The target is a VOC domain-containing protein from Photobacterium.

Target sequence: MEFTQTGIILKTEKYNHCVRFYSEILGLCLVSEKIEGEFRMSEFNFGGSYLLIETGGKASLEEKSSTENPTVLRFDIPDANIAIAYLQNHGVQTAYYTYDWANIIIIIDPDGNRIELKETK

Starting binder sequence: GEKEELEKALDEIEKALDKLEKKGYDLDKLQDIAANFYAKYKKKPYGKKVKKVLEIMVSGGDSPKAKTLEDKVKERIKNARKLIKKVRKKVNQ

Co-folded model of the target and the binder:
Amino acid sequence: MEFTQTGIILKTEKYNHCVRFYSEILGLCLVSEKIEGEFRMSEFNFGGSYLLIETGGKASLEEKSSTENPTVLRFDIPDANIAIAYLQNHGVQTAYYTYDWANIIIIIDPDGNRIELKETK
Amino acid sequence: GEKEELEKALDEIEKALDKLEKKGYDLDKLQDIAANFYAKYKKKPYGKKVKKVLEIMVSGGDSPKAKTLEDKVKERIKNARKLIKKVRKKVNQ
């Protein structure tokens, strides 16, 4: 099998909140938008792949369990302390864990999905 | 006590829903209301009862006949109010 592109689709009932979060807070580059009736989709660059945010799915008030969503988005970052300060300044709650191999920040997107920001040691 | 605090929490939620309905049934605002009340009440002894109401507002199982976003928001508000009434009745038994 040869693949010419890869990507992730996130379906969310909190479409506008997620689009703002990924574009304005996380700074992903918006590539395109589609609107077809009630359906909406936004495409972002995602480290050589794409992230599609589209209407659908089921949002949660809390972090989704691994049975609700076993997939974790991971972003590699240059400096965990700078990222924590930035995120907290924008009202994003962070949890921070240090390991022998990496420093990991955990954040939750507006849909309840776990995101890991990784600083490699 | 706890019963009176729960009644006040449910009253606040209904007042917020009343205010939303006057402004045209915006899904984003409905979801903001749910998140804000969840943050306020999640650690209270009655927080699980409040959470059940708020979940309907965030992730309702909308009926197939609710074809527009506005109709879906209306249906979620209706179902949330129904559950509030059920919670009040149960607490007063």

All structures and binding outcomes here are computational predictions, untested by experiment.

The first variant paired S59Q with L69F. The binder's S59, in a loop, had leaned on the target's K58 and hydrogen-bonded to its A59 backbone, while L69, in helix 4, had made a backbone hydrogen bond to the target's E38. Predicted affinity stayed about level with the starting design, which remained the running best. Q59 and F69 preserved those bonds, and the new ring rested against the target's E38 and T55. Bonds involving the backbone can survive a side-chain swap, which may explain the tolerance.

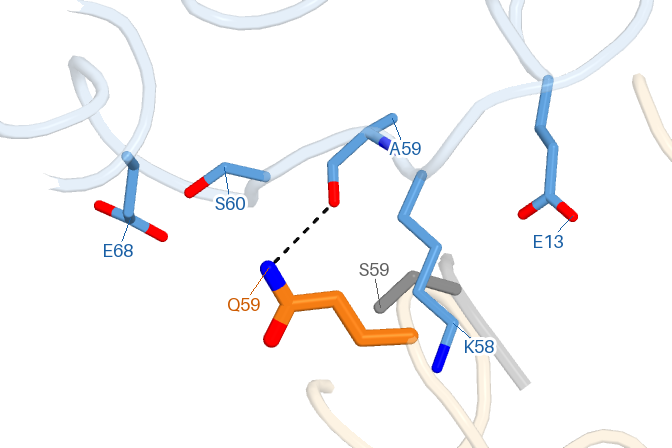
S59Q, with the old side chain in gray, the new one in orange, and target residues including K58, A59 and S60 in blue. Only one of the repeated predictions is pictured each time, with dashes for its possible hydrogen bonds; the description keeps to bonds found in a majority of the models.

Next came D28A and K51L. D28, in binder helix 2, had hydrogen-bonded to the target's N16 and sat against N16 and H17, and K51, in helix 3, had formed a salt bridge with the target's E62. Following these substitutions, the target was predicted to be bound far worse, and no reliable complex emerged. Neither alanine nor leucine can supply those polar interactions, though either loss could have been responsible.

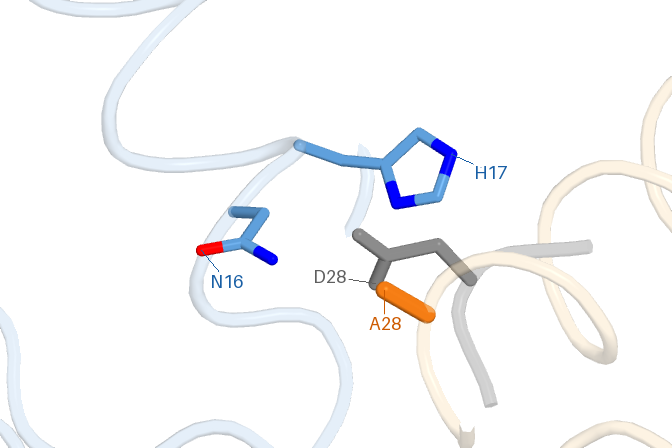
D28A beside the target's N16 and H17.

Y38D was combined with L69G. The binder's Y38, in helix 2, had lain against the target's L61 and E62 and hydrogen-bonded to E62, while L69 had bonded through its backbone to the target's E38. In this variant, predicted recognition of the target was poorer, with no dependable binding geometry. Aspartate would remove the ring covering L61 and bring a like charge toward E62, and glycine could loosen helix 4. Both are plausible causes.

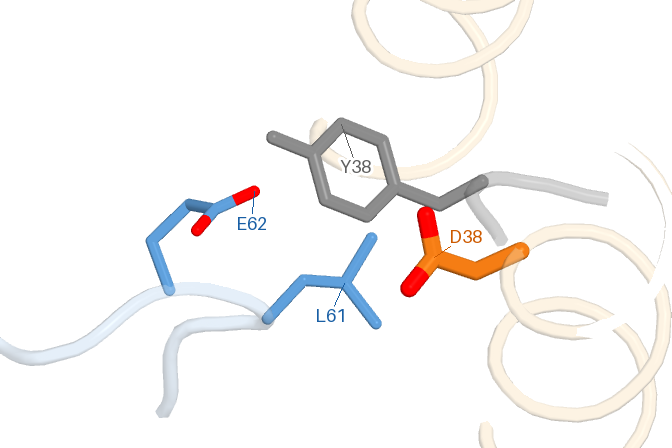
Y38D beside the target's L61 and E62.

A34G removed a methyl group in binder helix 2 that had only grazed the target's L61. Predicted affinity was essentially retained, and the running best stood. Glycine stayed at the fringe of L61, and the binder's V58 lost touch with the target's A59. The methyl apparently contributed little.

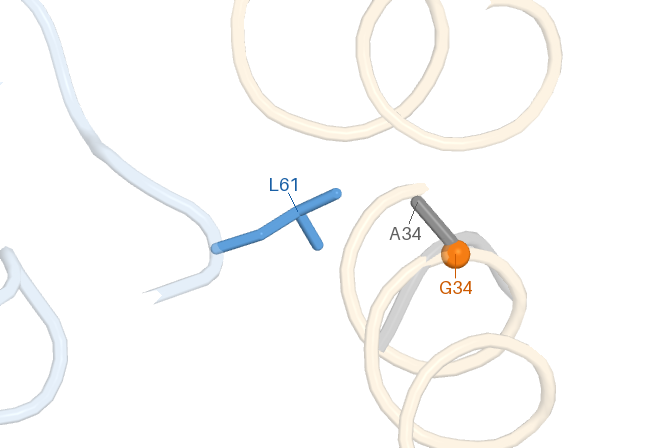
A34G near the target's L61.

D28Y and A35F put two aromatic rings on binder helix 2, replacing the aspartate that met the target's N16 and H17 and an alanine just within reach of its L61. With this pair, the target was expected to be bound much worse than by the running best. The model found no convincing placement for the binder. Losing the aspartate again may have mattered, as may crowding by either ring.

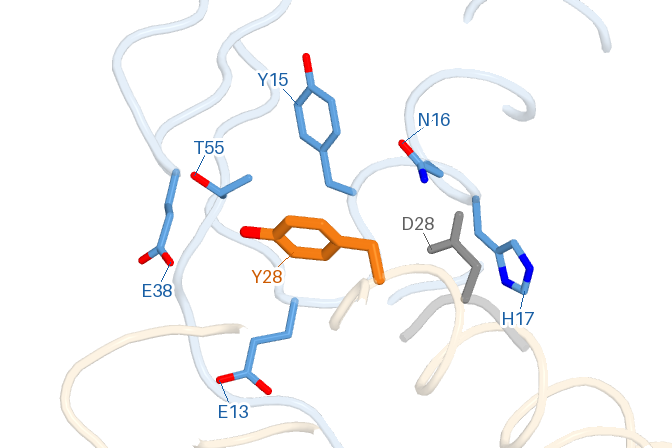
D28Y among target residues including Y15, N16 and H17.

Another variant introduced Q31Y and G47Y. Q31, in binder helix 2, had hydrogen-bonded to the backbone of the target's E13 and rested on K14, whereas G47, in helix 3, had no lasting contact with the target. Modelled recognition was far poorer, and the binder's position became uncertain. Tyrosine may have fitted badly at 31, or a large ring in place of glycine may have disturbed the binder's own packing.

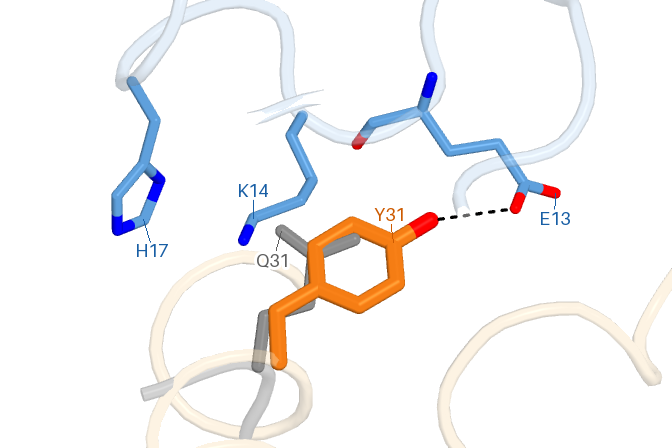
Q31Y near the target's E13, K14 and H17.

Q31W, on its own, replaced that same glutamine beside the target's E13 and K14. Predicted affinity improved, and this became the running best. The tryptophan gave up the backbone hydrogen bond but kept K14 and reached across to the target's loop residues A59, S60 and L61. The binder's L27 also settled against the target's E13. The broad indole ring probably helped by burying surface between two stretches of the target that glutamine had not spanned.

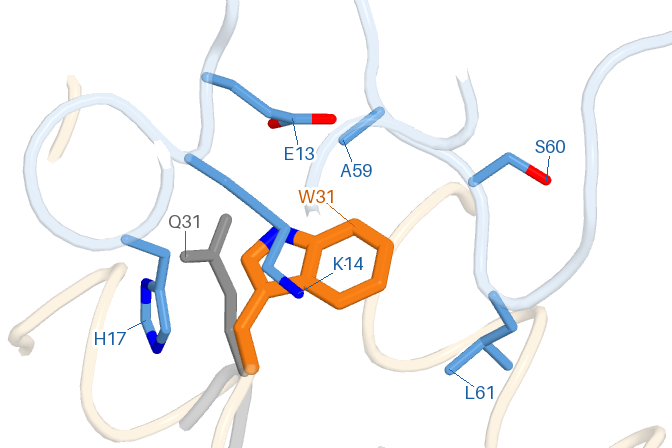
Q31W with the target's E13, K14, H17, A59, S60 and L61.

K19E and W31Q followed. K19, in binder helix 1, had made no consistent target contact, while W31 had stretched from the target's K14 to L61. Following these substitutions, the target was predicted to be bound worse than by the running best. E19 also stayed clear of the interface. Glutamine recovered its bond to the E13 backbone but did not reach A59, S60 or L61, so the missing ring was the likelier cause.

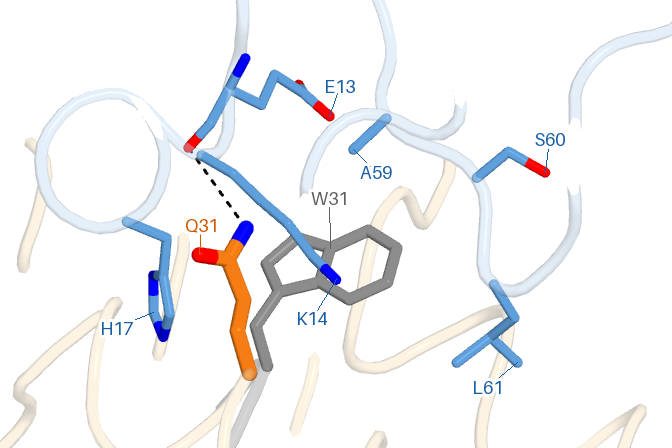
W31Q with the target's E13, K14, H17, A59, S60 and L61.

L27V shortened the binder side chain in helix 2 that rested on the target's E13. In this variant, predicted recognition was poorer. Valine still touched E13 and W31 gained a hydrogen bond to it, but the binder's R76 came close to the target's K58, another positive charge. That repulsion may have counted against it, as may valine's shorter reach and weaker preference for helices.

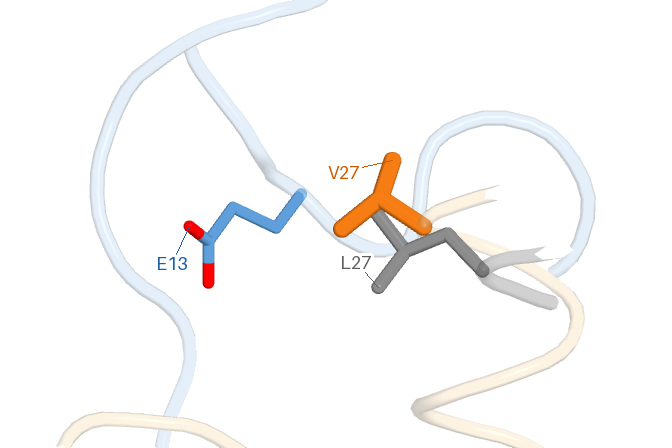
L27V beside the target's E13.

W31Y was tested with R76H. Besides the tryptophan lying across the target's K14 and A59 to L61, this replaced an arginine in binder helix 4 that had formed a salt bridge with the target's E13. Computed affinity fell sharply, and no trustworthy pose remained. Tyrosine has a smaller ring than tryptophan, and histidine is shorter than arginine and mostly uncharged. Both variants with Y31 had now fared badly, but each carried a second substitution.

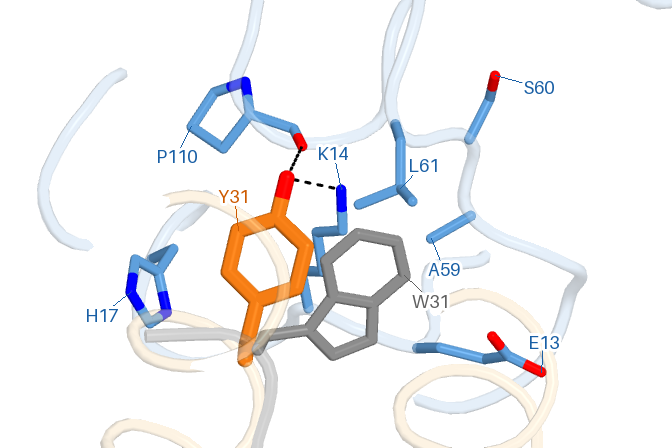
W31Y among target residues including K14, A59, S60 and L61.

L27R and A34M placed longer side chains on binder helix 2, where leucine had met the target's E13 and alanine had brushed its L61. The target was predicted to be bound far worse, with no well-defined complex. Arginine might seem a natural partner for E13, but it replaced a nonpolar contact, and methionine may have lacked room at 34. Their effects could not be separated.

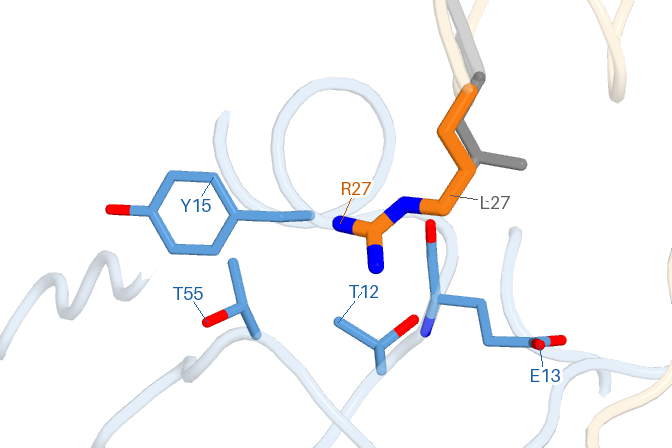
L27R near the target's T12, E13, Y15 and T55.

E55K and V58S both changed binder helix 3, where E55 had skimmed the target's L61 and V58 had packed against it. Modelled recognition was about the same, so the running best was kept. K55 formed a salt bridge with the target's E62, S58 still touched L61, and the binder's K72 paired with the target's E13. These exposed charge pairs may have added little, or may have offset the loss of valine's nonpolar surface.

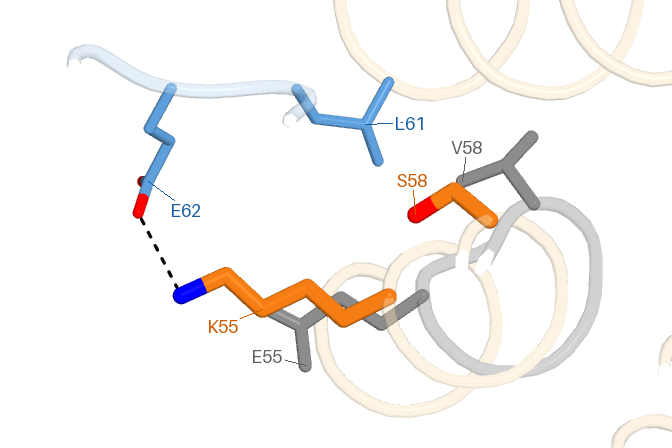
V58S and E55K beside the target's L61 and E62.

A35D and E70M changed two binder residues with only glancing contacts, A35 in helix 2 with the target's L61 and E70 in helix 4 with its E38. Predicted affinity rose greatly, and both substitutions were carried into the new running best. D35 formed a salt bridge with the target's K14, the lysine on which W31 already lay, and W31 gained a hydrogen bond to E13. M70 remained peripheral. The salt bridge was the most visible explanation, although removing a negative charge near the target's E38 could also have helped.

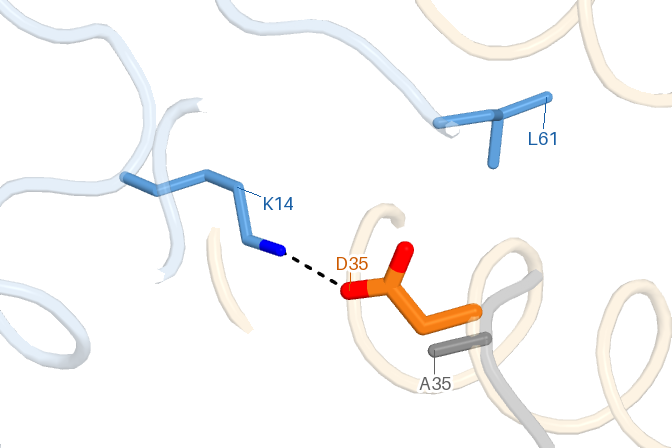
A35D with the target's K14 and L61.

W31N was then paired with E55K. The binder's W31 had been hydrogen-bonded to the target's E13 while covering K14 and A59 to L61, and E55 had scarcely reached L61. Following these substitutions, the target was expected to be bound far worse than by the running best. Asparagine behaved much like the original glutamine, bonding to the E13 backbone and touching K14, while K55 lay against L61 without a salt bridge. Since E55K had been tolerated in an earlier pairing, the lost ring was the stronger suspect.

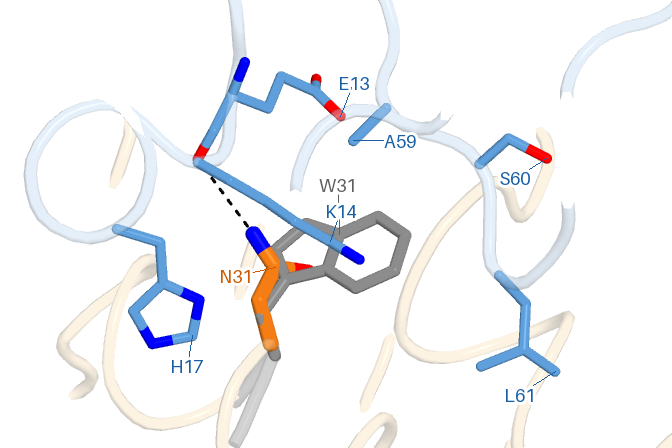
W31N with the target's E13, K14, H17, A59, S60 and L61.

D28N and W31R altered both the binder's contact with the target's N16 and H17 and its ring between K14 and L61. In this variant, predicted recognition was much poorer, and the binder could not be placed with confidence. Asparagine keeps aspartate's shape but lacks its charge, and arginine would bring a positive charge alongside the target's K14. Either could have unsettled the interface.

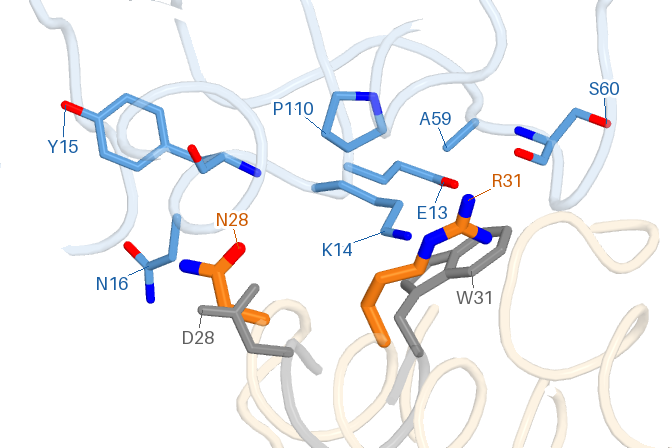
W31R and D28N among target residues including E13, K14, N16, A59 and S60.

K42R and G61D changed two binder loop residues, neither of which had been in regular contact with the target. Predicted affinity improved, and the pair joined the running best. R42 still made no steady contact, but the binder's D61 formed a salt bridge with the target's K58, and the binder's V58 regained its packing against the target's L61. The added charge pair probably accounted for the gain, though G61D was not tested alone.

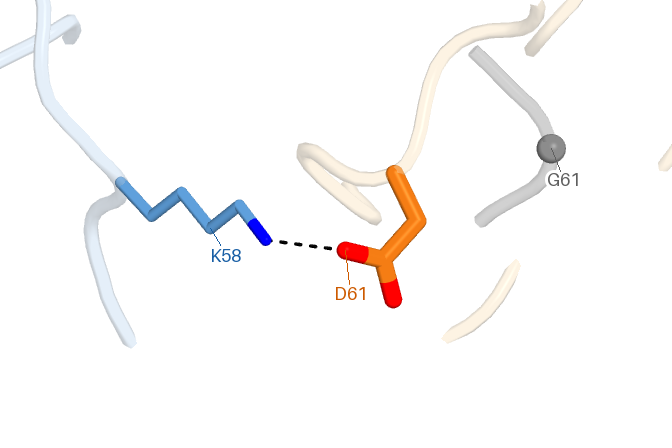
G61D beside the target's K58, with the old binder overlaid on the new pose.

A34H put a ring in place of the small binder residue at the edge of the target's L61. Following this substitution, the target was predicted to be bound far worse. Histidine did pack against L61, but the binder's D28 traded its earlier hold on the target's N16 and H17 for contact with K14 and backbone bonds to Y15 and N16, and W31 lost S60. The extra bulk seems to have nudged helix 2 out of position, which would fit the tolerance of glycine and the poor showing of the methionine variant.

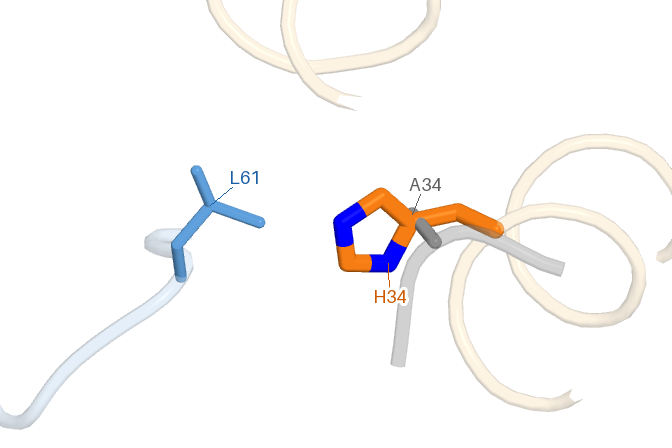
A34H beside the target's L61.

The best design overall carried Q31W, A35D, K42R, G61D and E70M. Its interface was modelled with confidence, and it was predicted to bind far better than the starting design.

Final binder sequence: GEKEELEKALDEIEKALDKLEKKGYDLDKLWDIADNFYAKYRKKPYGKKVKKVLEIMVSGDDSPKAKTLMDKVKERIKNARKLIKKVRKKVNQ

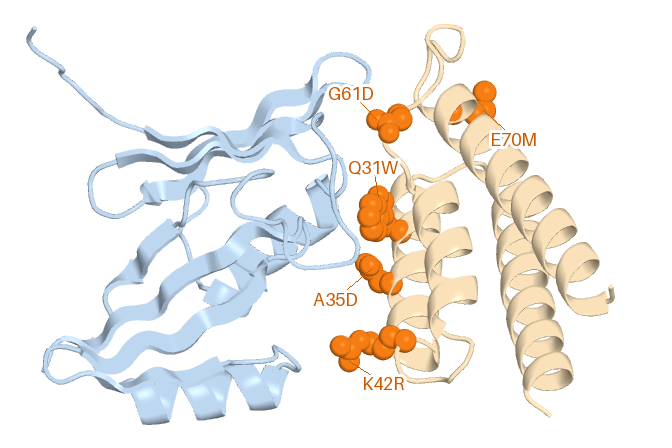
The final complex, with the target in pale blue, the binder in pale orange and the side chains that differ from the start as orange spheres.

For this target, the predictions favor an interface built around binder helix 2. The clearest preference is tryptophan at 31, spanning the target's E13 and K14 and its A59 to L61 loop. Around it, they favor leucine at 27 against the target's E13, a small residue at 34, and tyrosine at 38 over the target's L61 and E62. Aspartates at 28 and 32 supply hydrogen bonds to the target's N16 and H17. Every variant that replaced D28 fared far worse, though always with a second substitution, and D32 was never varied.

Opposite charges complete the modelled interface: binder aspartates at 35 and 61 meet the target's K14 and K58, while the binder's K51 and R76 meet the target's E62 and E13. Support for these pairs comes from double substitutions, so their individual worth is uncertain. Binder positions 55, 58, 59 and 69 appear more forgiving, although the variant with glycine at 69 did worse. The predictions argue against giving up the tryptophan, shortening L27, adding bulk at 34, or removing established polar partners.